# Reshaping a minibinder against a barstar domain protein

The surface this binder covers is made mostly of loops, with neighbouring strands and helices filling in the rest. It mixes aromatic and acidic side chains with stretches of accessible backbone. It belongs to a barstar domain-containing protein from Pseudomonadota, and a 78-residue minibinder meets it with two helices and adjoining loops.

Target sequence: MLETFFHEGSVRPGFDKEFVSIFDGWLGQENLHRLDEVTDDQFQRINEFMRLVHQHHRLMLADIDANTLLQIEDIDAILQSHAESRDKQSSQFTKVVIPGLEAVFTEEWDYTWIVWHKNNGAVEALDPLITNAGLFHWNDAAGVT

Starting binder: MRTIEIRLGEVTEDEFVAIMKEALREAISQRARVVIKIPKEEVRYNGRPSEDLMRALEEKAEFYSKQSGVEIIVRFLR

This is the structural model for those sequences.
């Protein structure tokens, strides 16, 4: 199952990306200062989103180095504090598989996560959970105006 | 427009990110773009050249470019 989604430590080609964030889109240079103004309460929206997803879907924690994909039984065991998130290196970012949606959820920089998906059905299923957690989502697909 | 050019050898993902973030701070100050050049043979997963890692590094640069509003170009050299 791990090889279905990852190859050589990276998500396989052929997935589309949906960004999930405390911000409503890309910040740009004019708004980049907002990264220094994120509160613990804002950060907790990301943790709440993970809890909501776990309530509705089976989640598997990916460990690339161990070559394992293990079902998450206690979501709180993988959640992080705001401080822990800020101290992470990219190699330590959390990777979660949502097998029922054929999707991968990866931690990225700047209070943003990526949902890697094969079709809009996954995004449609996650949209109310993103919204209920107080987060935003968008994509950069060509031809979207 | 000015260009900040960075040439890298073999580098881990974490080192790539650190160097890119420093270059971005300078690029914002100078109103510049960033060009990062890496020999293809230096992009390795478990000691072997990796096309998927090359793509992953490009995707990280694209993410940070969109977030910061600074143009970042990654070139893999023969």

All structures and outcomes here are computed predictions, untested by experiment. Each design makes substitutions in the working design, meaning the best binder so far, and is compared with it.

## 1. Asp14Asn, Val17Leu, Arg55Ala

In the binder's first helix, Asp14 hydrogen-bonds to target Ser90 and Ser91, and Val17 rests against target Ser90 and Trp109. In the second helix, Arg55 reaches the target's Val11 backbone and Pro13.

Bearing these substitutions, the binder is predicted to bind far less strongly. Asn14 loses the hydrogen bonds, Leu17 leaves Trp109 and Ala55 has no lasting contact. Any of these losses could contribute.

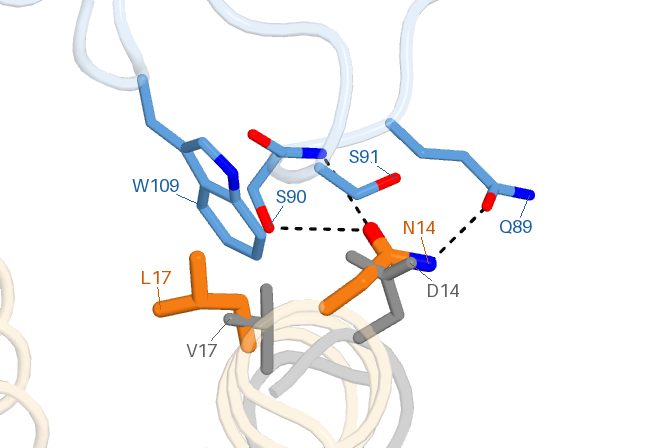
Asp14Asn and Val17Leu near target Ser90, Ser91 and Trp109, with old side chains gray, new ones orange and target residues blue. These views use one predicted model apiece and draw its polar contacts as dashes; some don't hold up in repeat predictions, and the text doesn't count them.

## 2. Asp14Asn, Ser50Asn, Phe63Leu

Alongside Asp14 at the target's serines, the binder's loop residue Ser50 hydrogen-bonds to target Glu8. Phe63, in the second helix, nestles among target Phe19, Trp26, Glu108, Trp109 and Thr112.

Binding is expected to fall sharply. Asn50 keeps its bond, but Asn14 loses those to Ser91, and Leu63 holds only Phe19 and Trp26. Leucine may fill this hollow less well than a flat ring.

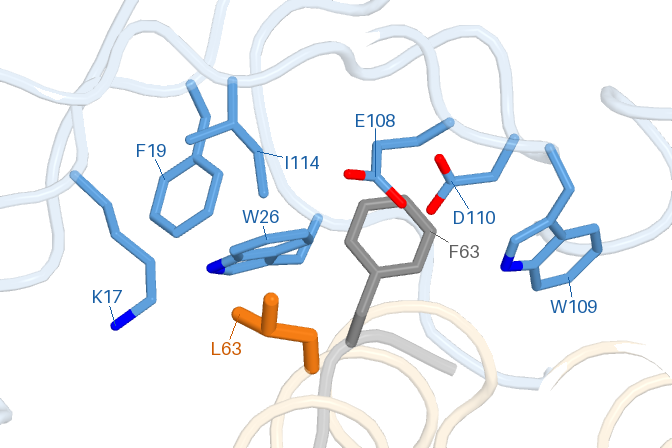
Phe63Leu among target Phe19, Trp26, Glu108 and Trp109.

## 3. Asp14Ser, Tyr45Phe, Glu59Asp

Asp14 lies against target Gln89, Ser90 and Ser91. The binder's Tyr45, in a loop, covers target Glu8 and Gly9, while Glu59, in the second helix, grazes target Lys17 and Trp116.

This design comes out worse in the prediction. Phe45 preserves the packing and Asp59 gains a salt bridge to Lys17. However, Ser14 bonds only to Ser90, which binder Glu13 releases, so a looser first helix may be the cost.

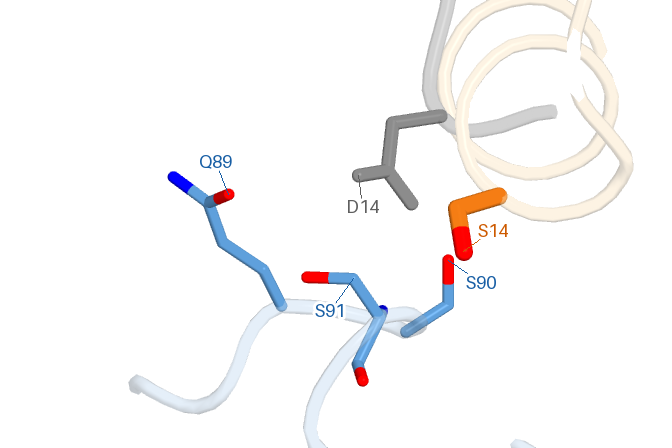
Asp14Ser beside target Gln89, Ser90 and Ser91.

## 4. Glu13Asp, Ile28Gln, Lys60Glu

In the first helix, Glu13 hydrogen-bonds to target Ser90 and Ile28 brushes target Gln29 and Leu32. Lys60, in the second, bonds to Ser90 and forms a salt bridge with target Glu108.

The prediction suggests a less potent binder. Asp13 still bonds to Ser90 and Gln28 finds the Gln29 backbone, but Glu60 loses its partners. Reversing the charge that faces Glu108 is a likely cause.

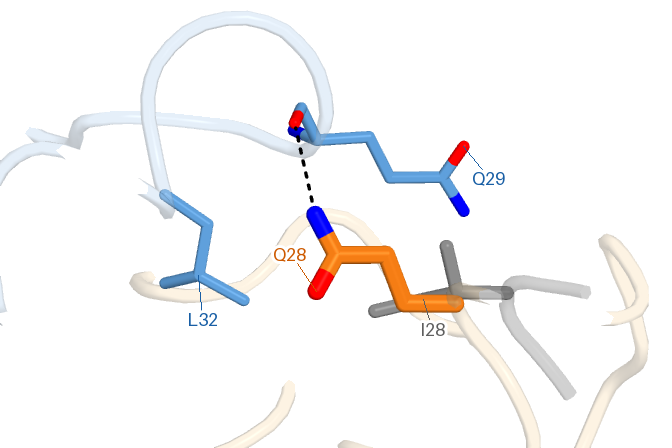
Ile28Gln beside target Gln29 and Leu32.

## 5. Val17Ile, Lys66Val

The binder's Val17 touches target Ser90 and Trp109. Lys66, late in the second helix, lies along target Trp26 and pairs with target Asp140.

The pair destabilizes the modelled complex. Val66 keeps Trp26 but cannot form the salt bridge, and Ile17 loses Trp109, as leucine did. Both changes may matter.

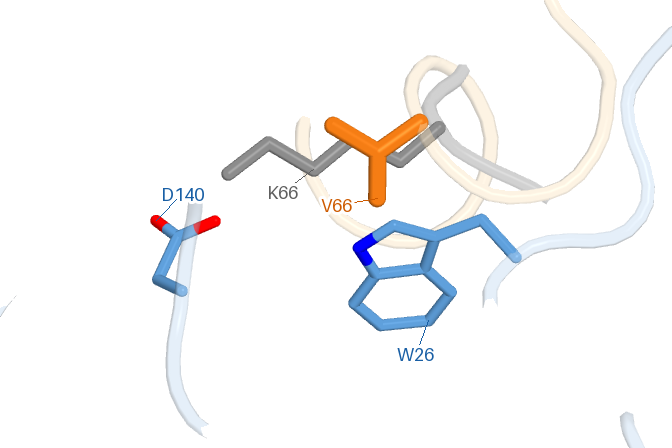
Lys66Val next to target Trp26 and Asp140.

## 6. Tyr45Gln, Gln67Asn

Tyr45 covers target Glu8 and Gly9. Gln67, near the end of the second helix, fits against target Trp26, Leu27 and Asp110 and hydrogen-bonds to the backbone of Leu27 and Gly28.

With these substitutions, predicted binding is much weaker. Asn67 keeps the backbone bonds and trades packing on Asp110 for a hydrogen bond. Gln45 hardly reaches Glu8, and binder Ser50 lets go of it too, which points tentatively to the missing ring.

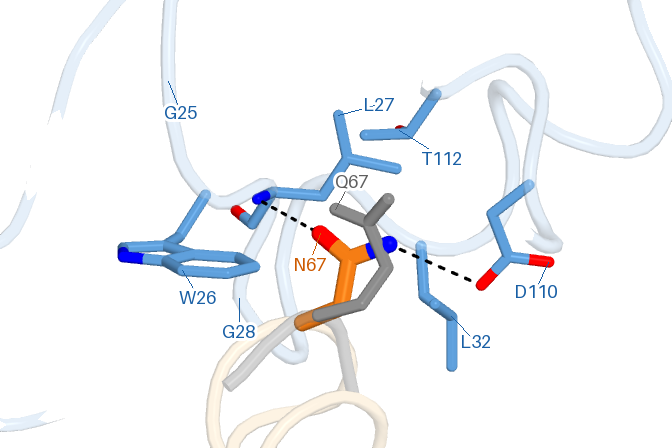
Gln67Asn among target Trp26, Leu27, Gly28 and Asp110.

## 7. Ile28Tyr, Arg55Glu

Ile28 skims target Gln29 and Leu32, while Arg55 holds the target's Val11 backbone and Pro13.

Binding is expected to decrease. Tyr28 settles against both neighbours and bonds to the Gln29 backbone, but Glu55 disengages and binder Val70 leaves Gln29. An acid at 55 may suit this generally acidic target poorly.

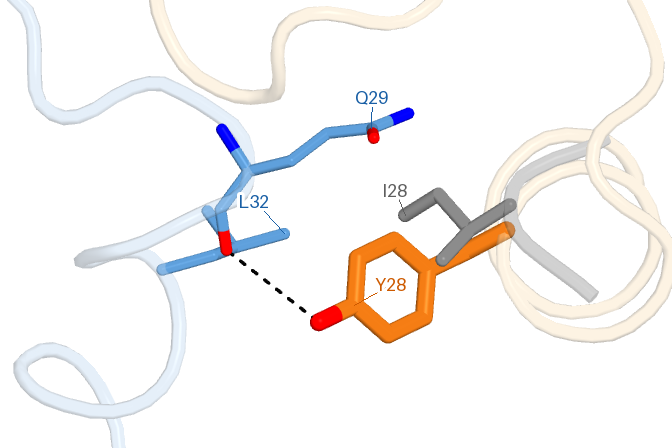
Ile28Tyr beside target Gln29 and Leu32.

## 8. Ser50Tyr, Lys66Asn, Gly69Thr

Ser50 bonds to target Glu8, and Lys66 meets target Trp26 and Asp140. Gly69, in the loop after the second helix, bonds through its backbone to target Gln29.

The computed result is far worse, and the binder cannot be placed reliably enough to read its contacts. Glycines after helices often adopt angles that threonine disfavors, but that explanation is only a guess.

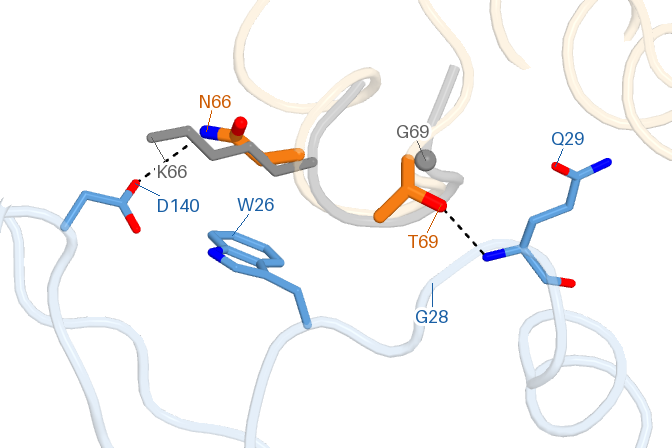
Lys66Asn and Gly69Thr with target Trp26, Gly28, Gln29 and Asp140.

## 9. Lys60His, Lys66Glu

Both binder lysines form salt bridges, Lys60 with target Glu108 and Lys66 with target Asp140.

Replacing them is predicted to lower potency. His60 only grazes Glu108, and Glu66, though it hydrogen-bonds to target Trp26, puts a negative charge near Asp140. Lost charge pairing is the natural reading.

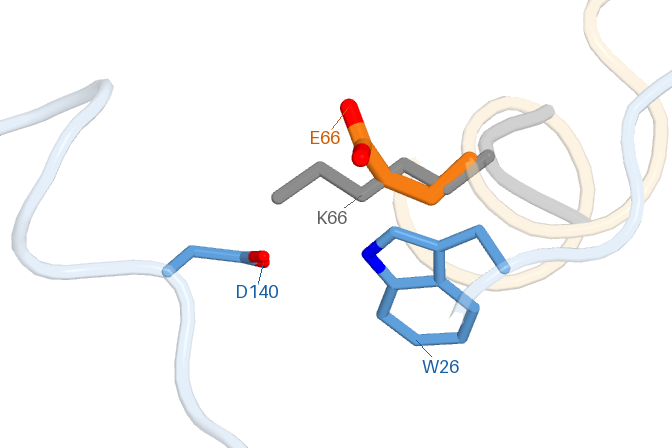
Lys66Glu next to target Trp26 and Asp140.

## 10. Asp52Ala, Phe63His, Tyr64Ile

All three sit in the second helix. Asp52 touches target His7, close to the like charge of target Glu8. Phe63 fills the hollow by target Phe19 and Trp26, and Tyr64 leans on target Trp109.

Together they stabilize the modelled complex, and this becomes the working design. Ala52 removes the like-charge pairing and Ile64 keeps Trp109. His63 still sits against Phe19 and Trp26 and adds a hydrogen bond to target Asp110. A polar ring plausibly suits a site that is both aromatic and acidic, though no substitution can claim sole credit.

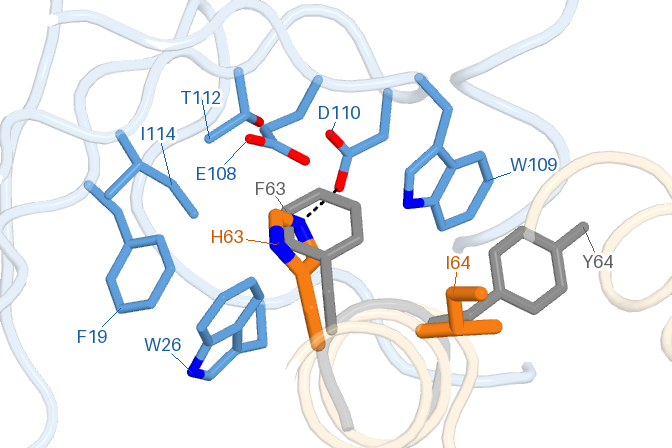
Phe63His and Tyr64Ile among target Phe19, Trp26, Trp109 and Asp110.

## 11. Arg55Lys, Gln67Met

In the new working design, Arg55 rests on target Pro13. Gln67 lies against target Trp26, Leu27, Trp109 and Asp110, with hydrogen bonds to Leu27, Gly28 and Asp110.

Predicted binding strength is about unchanged, so neither substitution is kept. Lys55 loses Pro13, while Met67 retains the packing and the backbone bond to Gly28. A long, snug side chain may matter more at 67 than an amide.

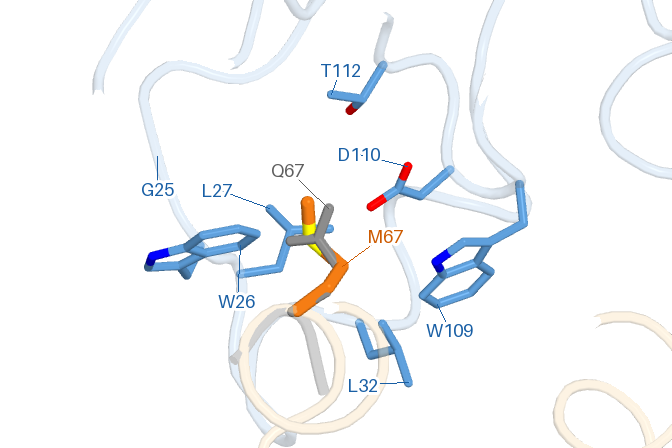
Gln67Met among target Trp26, Leu27, Trp109 and Asp110.

## 12. Glu59Leu, His63Glu

Glu59 lightly touches target Lys17 and Trp116, and His63 occupies the hollow, bonded to target Asp110.

Binding is expected to drop. Leu59 remains peripheral. Glu63 gains a salt bridge to Lys17 but gives up target Trp26 and Asp110 and approaches the like charge of target Glu108, probably a poor trade.

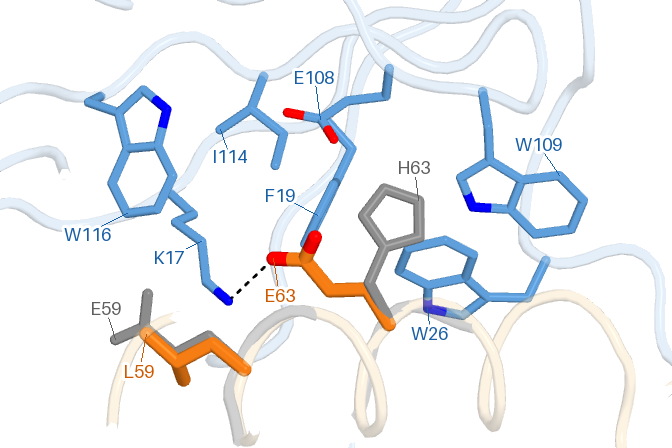
His63Glu and Glu59Leu near target Lys17, Phe19, Trp26 and Glu108.

## 13. Leu24Ile, Ala56Pro

Leu24, in the first helix, just reaches target Trp109, and Ala56, in the second, just reaches target Ser10.

The prediction is roughly equivalent, and the working design stays. Ile24 remains marginal, and Pro56 presses on Ser10 while binder Tyr45 slips off target Gly9. Proline often disrupts helices, but shows no net cost here.

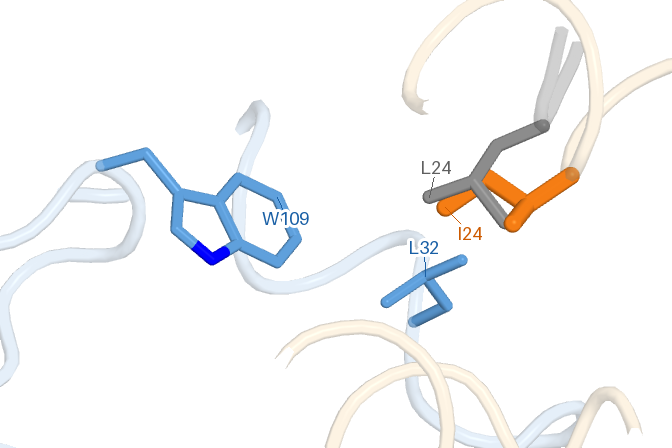
Leu24Ile near target Leu32 and Trp109.

## 14. Ala18Glu, Tyr45Glu, His63Arg

Ala18, in the first helix, has no lasting target contact. Tyr45 covers target Glu8 and Gly9, and His63 sits against target Phe19 and Trp26.

The modelled binder is far less potent. Neither new glutamate engages the target, and binder Ser50 again loses Glu8. Arg63 forms salt bridges with target Glu108 and Asp110 but leaves Phe19. Those bridges apparently cannot make up for losing the rings at 45 and 63.

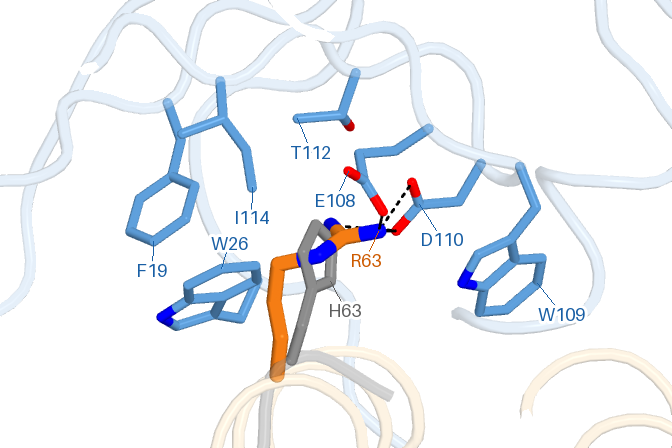
His63Arg among target Phe19, Trp26, Glu108 and Asp110.

## 15. Ala18Glu, Glu59Asp

Ala18 stands clear of the target, and Glu59 skims target Lys17 and Trp116.

The computed complex is about as stable as before, and the pair is dropped. Glu18 only brushes target Ser90, and Asp59 keeps the same faint contacts. This suggests that neither drove the setback when it appeared earlier.

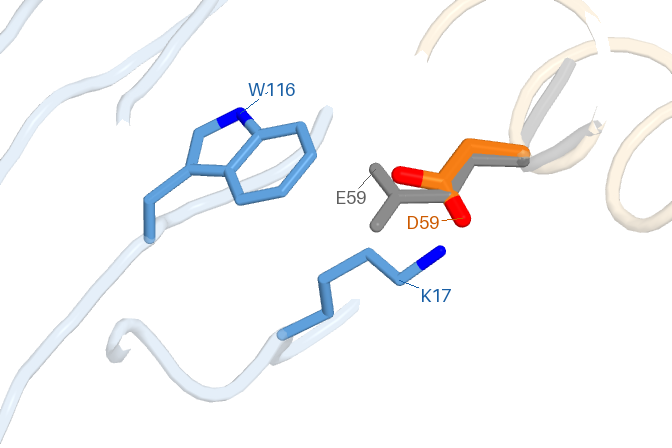
Glu59Asp near target Lys17 and Trp116.

## 16. Asp14Glu, Ile28Trp, Val70Thr

Asp14 now just packs against target Ser90. Ile28 rests on target Gln29, which the binder's loop residue Val70 grazes.

Bearing these changes, the binder has about the same predicted affinity, so none is kept. Glu14 reaches target Phe93 and forms a salt bridge with target Lys95. Trp28 adds target Leu32 and the Gln29 backbone, and Thr70 changes little. The contacts do not explain why these additions bring no gain.

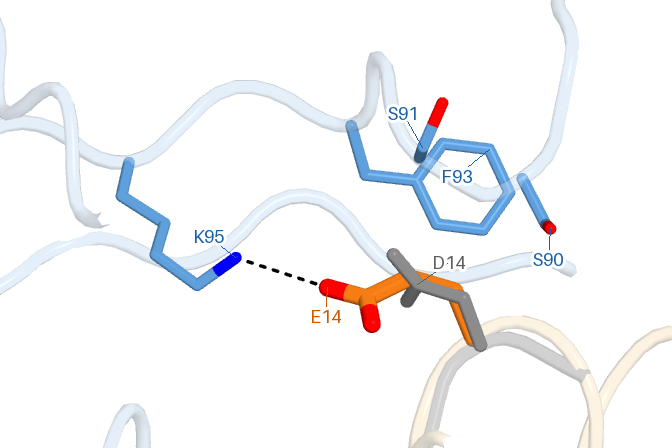
Asp14Glu near target Ser90, Phe93 and Lys95.

## 17. Asp14Ser, Ile72Phe

Asp14 leans on target Ser90, while Ile72, in the binder's third strand, has no lasting contact with the target.

Binding is expected to increase, and both substitutions are kept. Ser14 hydrogen-bonds to Ser90 and the backbone of target Ser91. Phe72 stays off the interface but might adjust the binder's own packing. Asp14Ser also appeared in the weaker design 3, so any benefit probably depends on its surroundings, and Phe72 could be responsible.

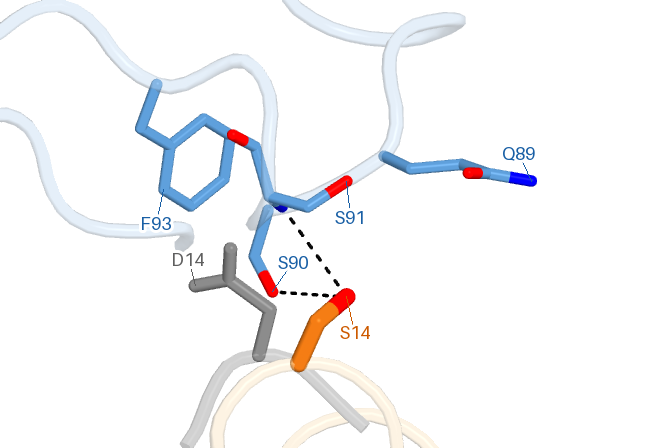
Asp14Ser beside target Gln89, Ser90 and Ser91.

## What this target wants

Design 17 is the best overall, carrying Asp14Ser, Asp52Ala, Phe63His, Tyr64Ile and Ile72Phe. It is predicted to bind far better than the starting binder, with a confidently modelled interface.

Final binder: MRTIEIRLGEVTESEFVAIMKEALREAISQRARVVIKIPKEEVRYNGRPSEALMRALEEKAEHISKQSGVEFIVRFLR

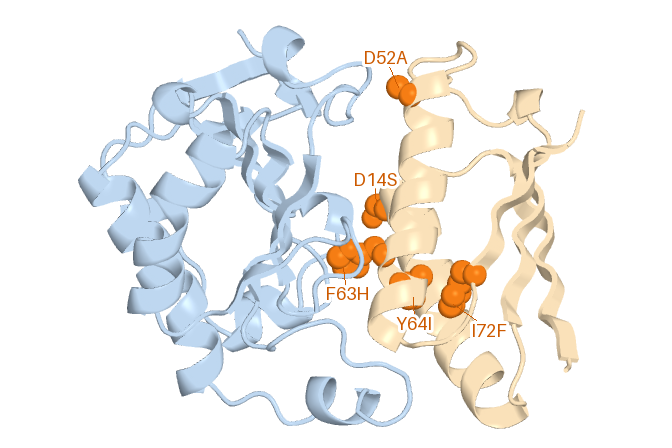
The final complex, with the target pale blue, the binder pale orange and side chains that differ from the start as orange spheres.

The binder's second helix carries most of the interface. The predictions favor a ring at 63, with histidine able to meet target Phe19 and Trp26 while bonding to Asp110. They also favor lysines at 60 and 66 facing target Glu108 and Asp140, a hydrophobic residue at 64 on target Trp109, and a long side chain at 67, either glutamine or methionine.

Farther out, they favor an aromatic at binder position 45 over target Glu8 and Gly9, and a small neutral residue at 52. The best design also uses serine at 14 to bond with the target's serines, and keeps Val17 and Gly69.

The predictions discourage acids at binder positions 45, 55, 60, 63 and 66, and leucine or arginine at 63, while extra contacts from 28 never accompany a gain. Because every design changes several residues at once, these preferences are inferences.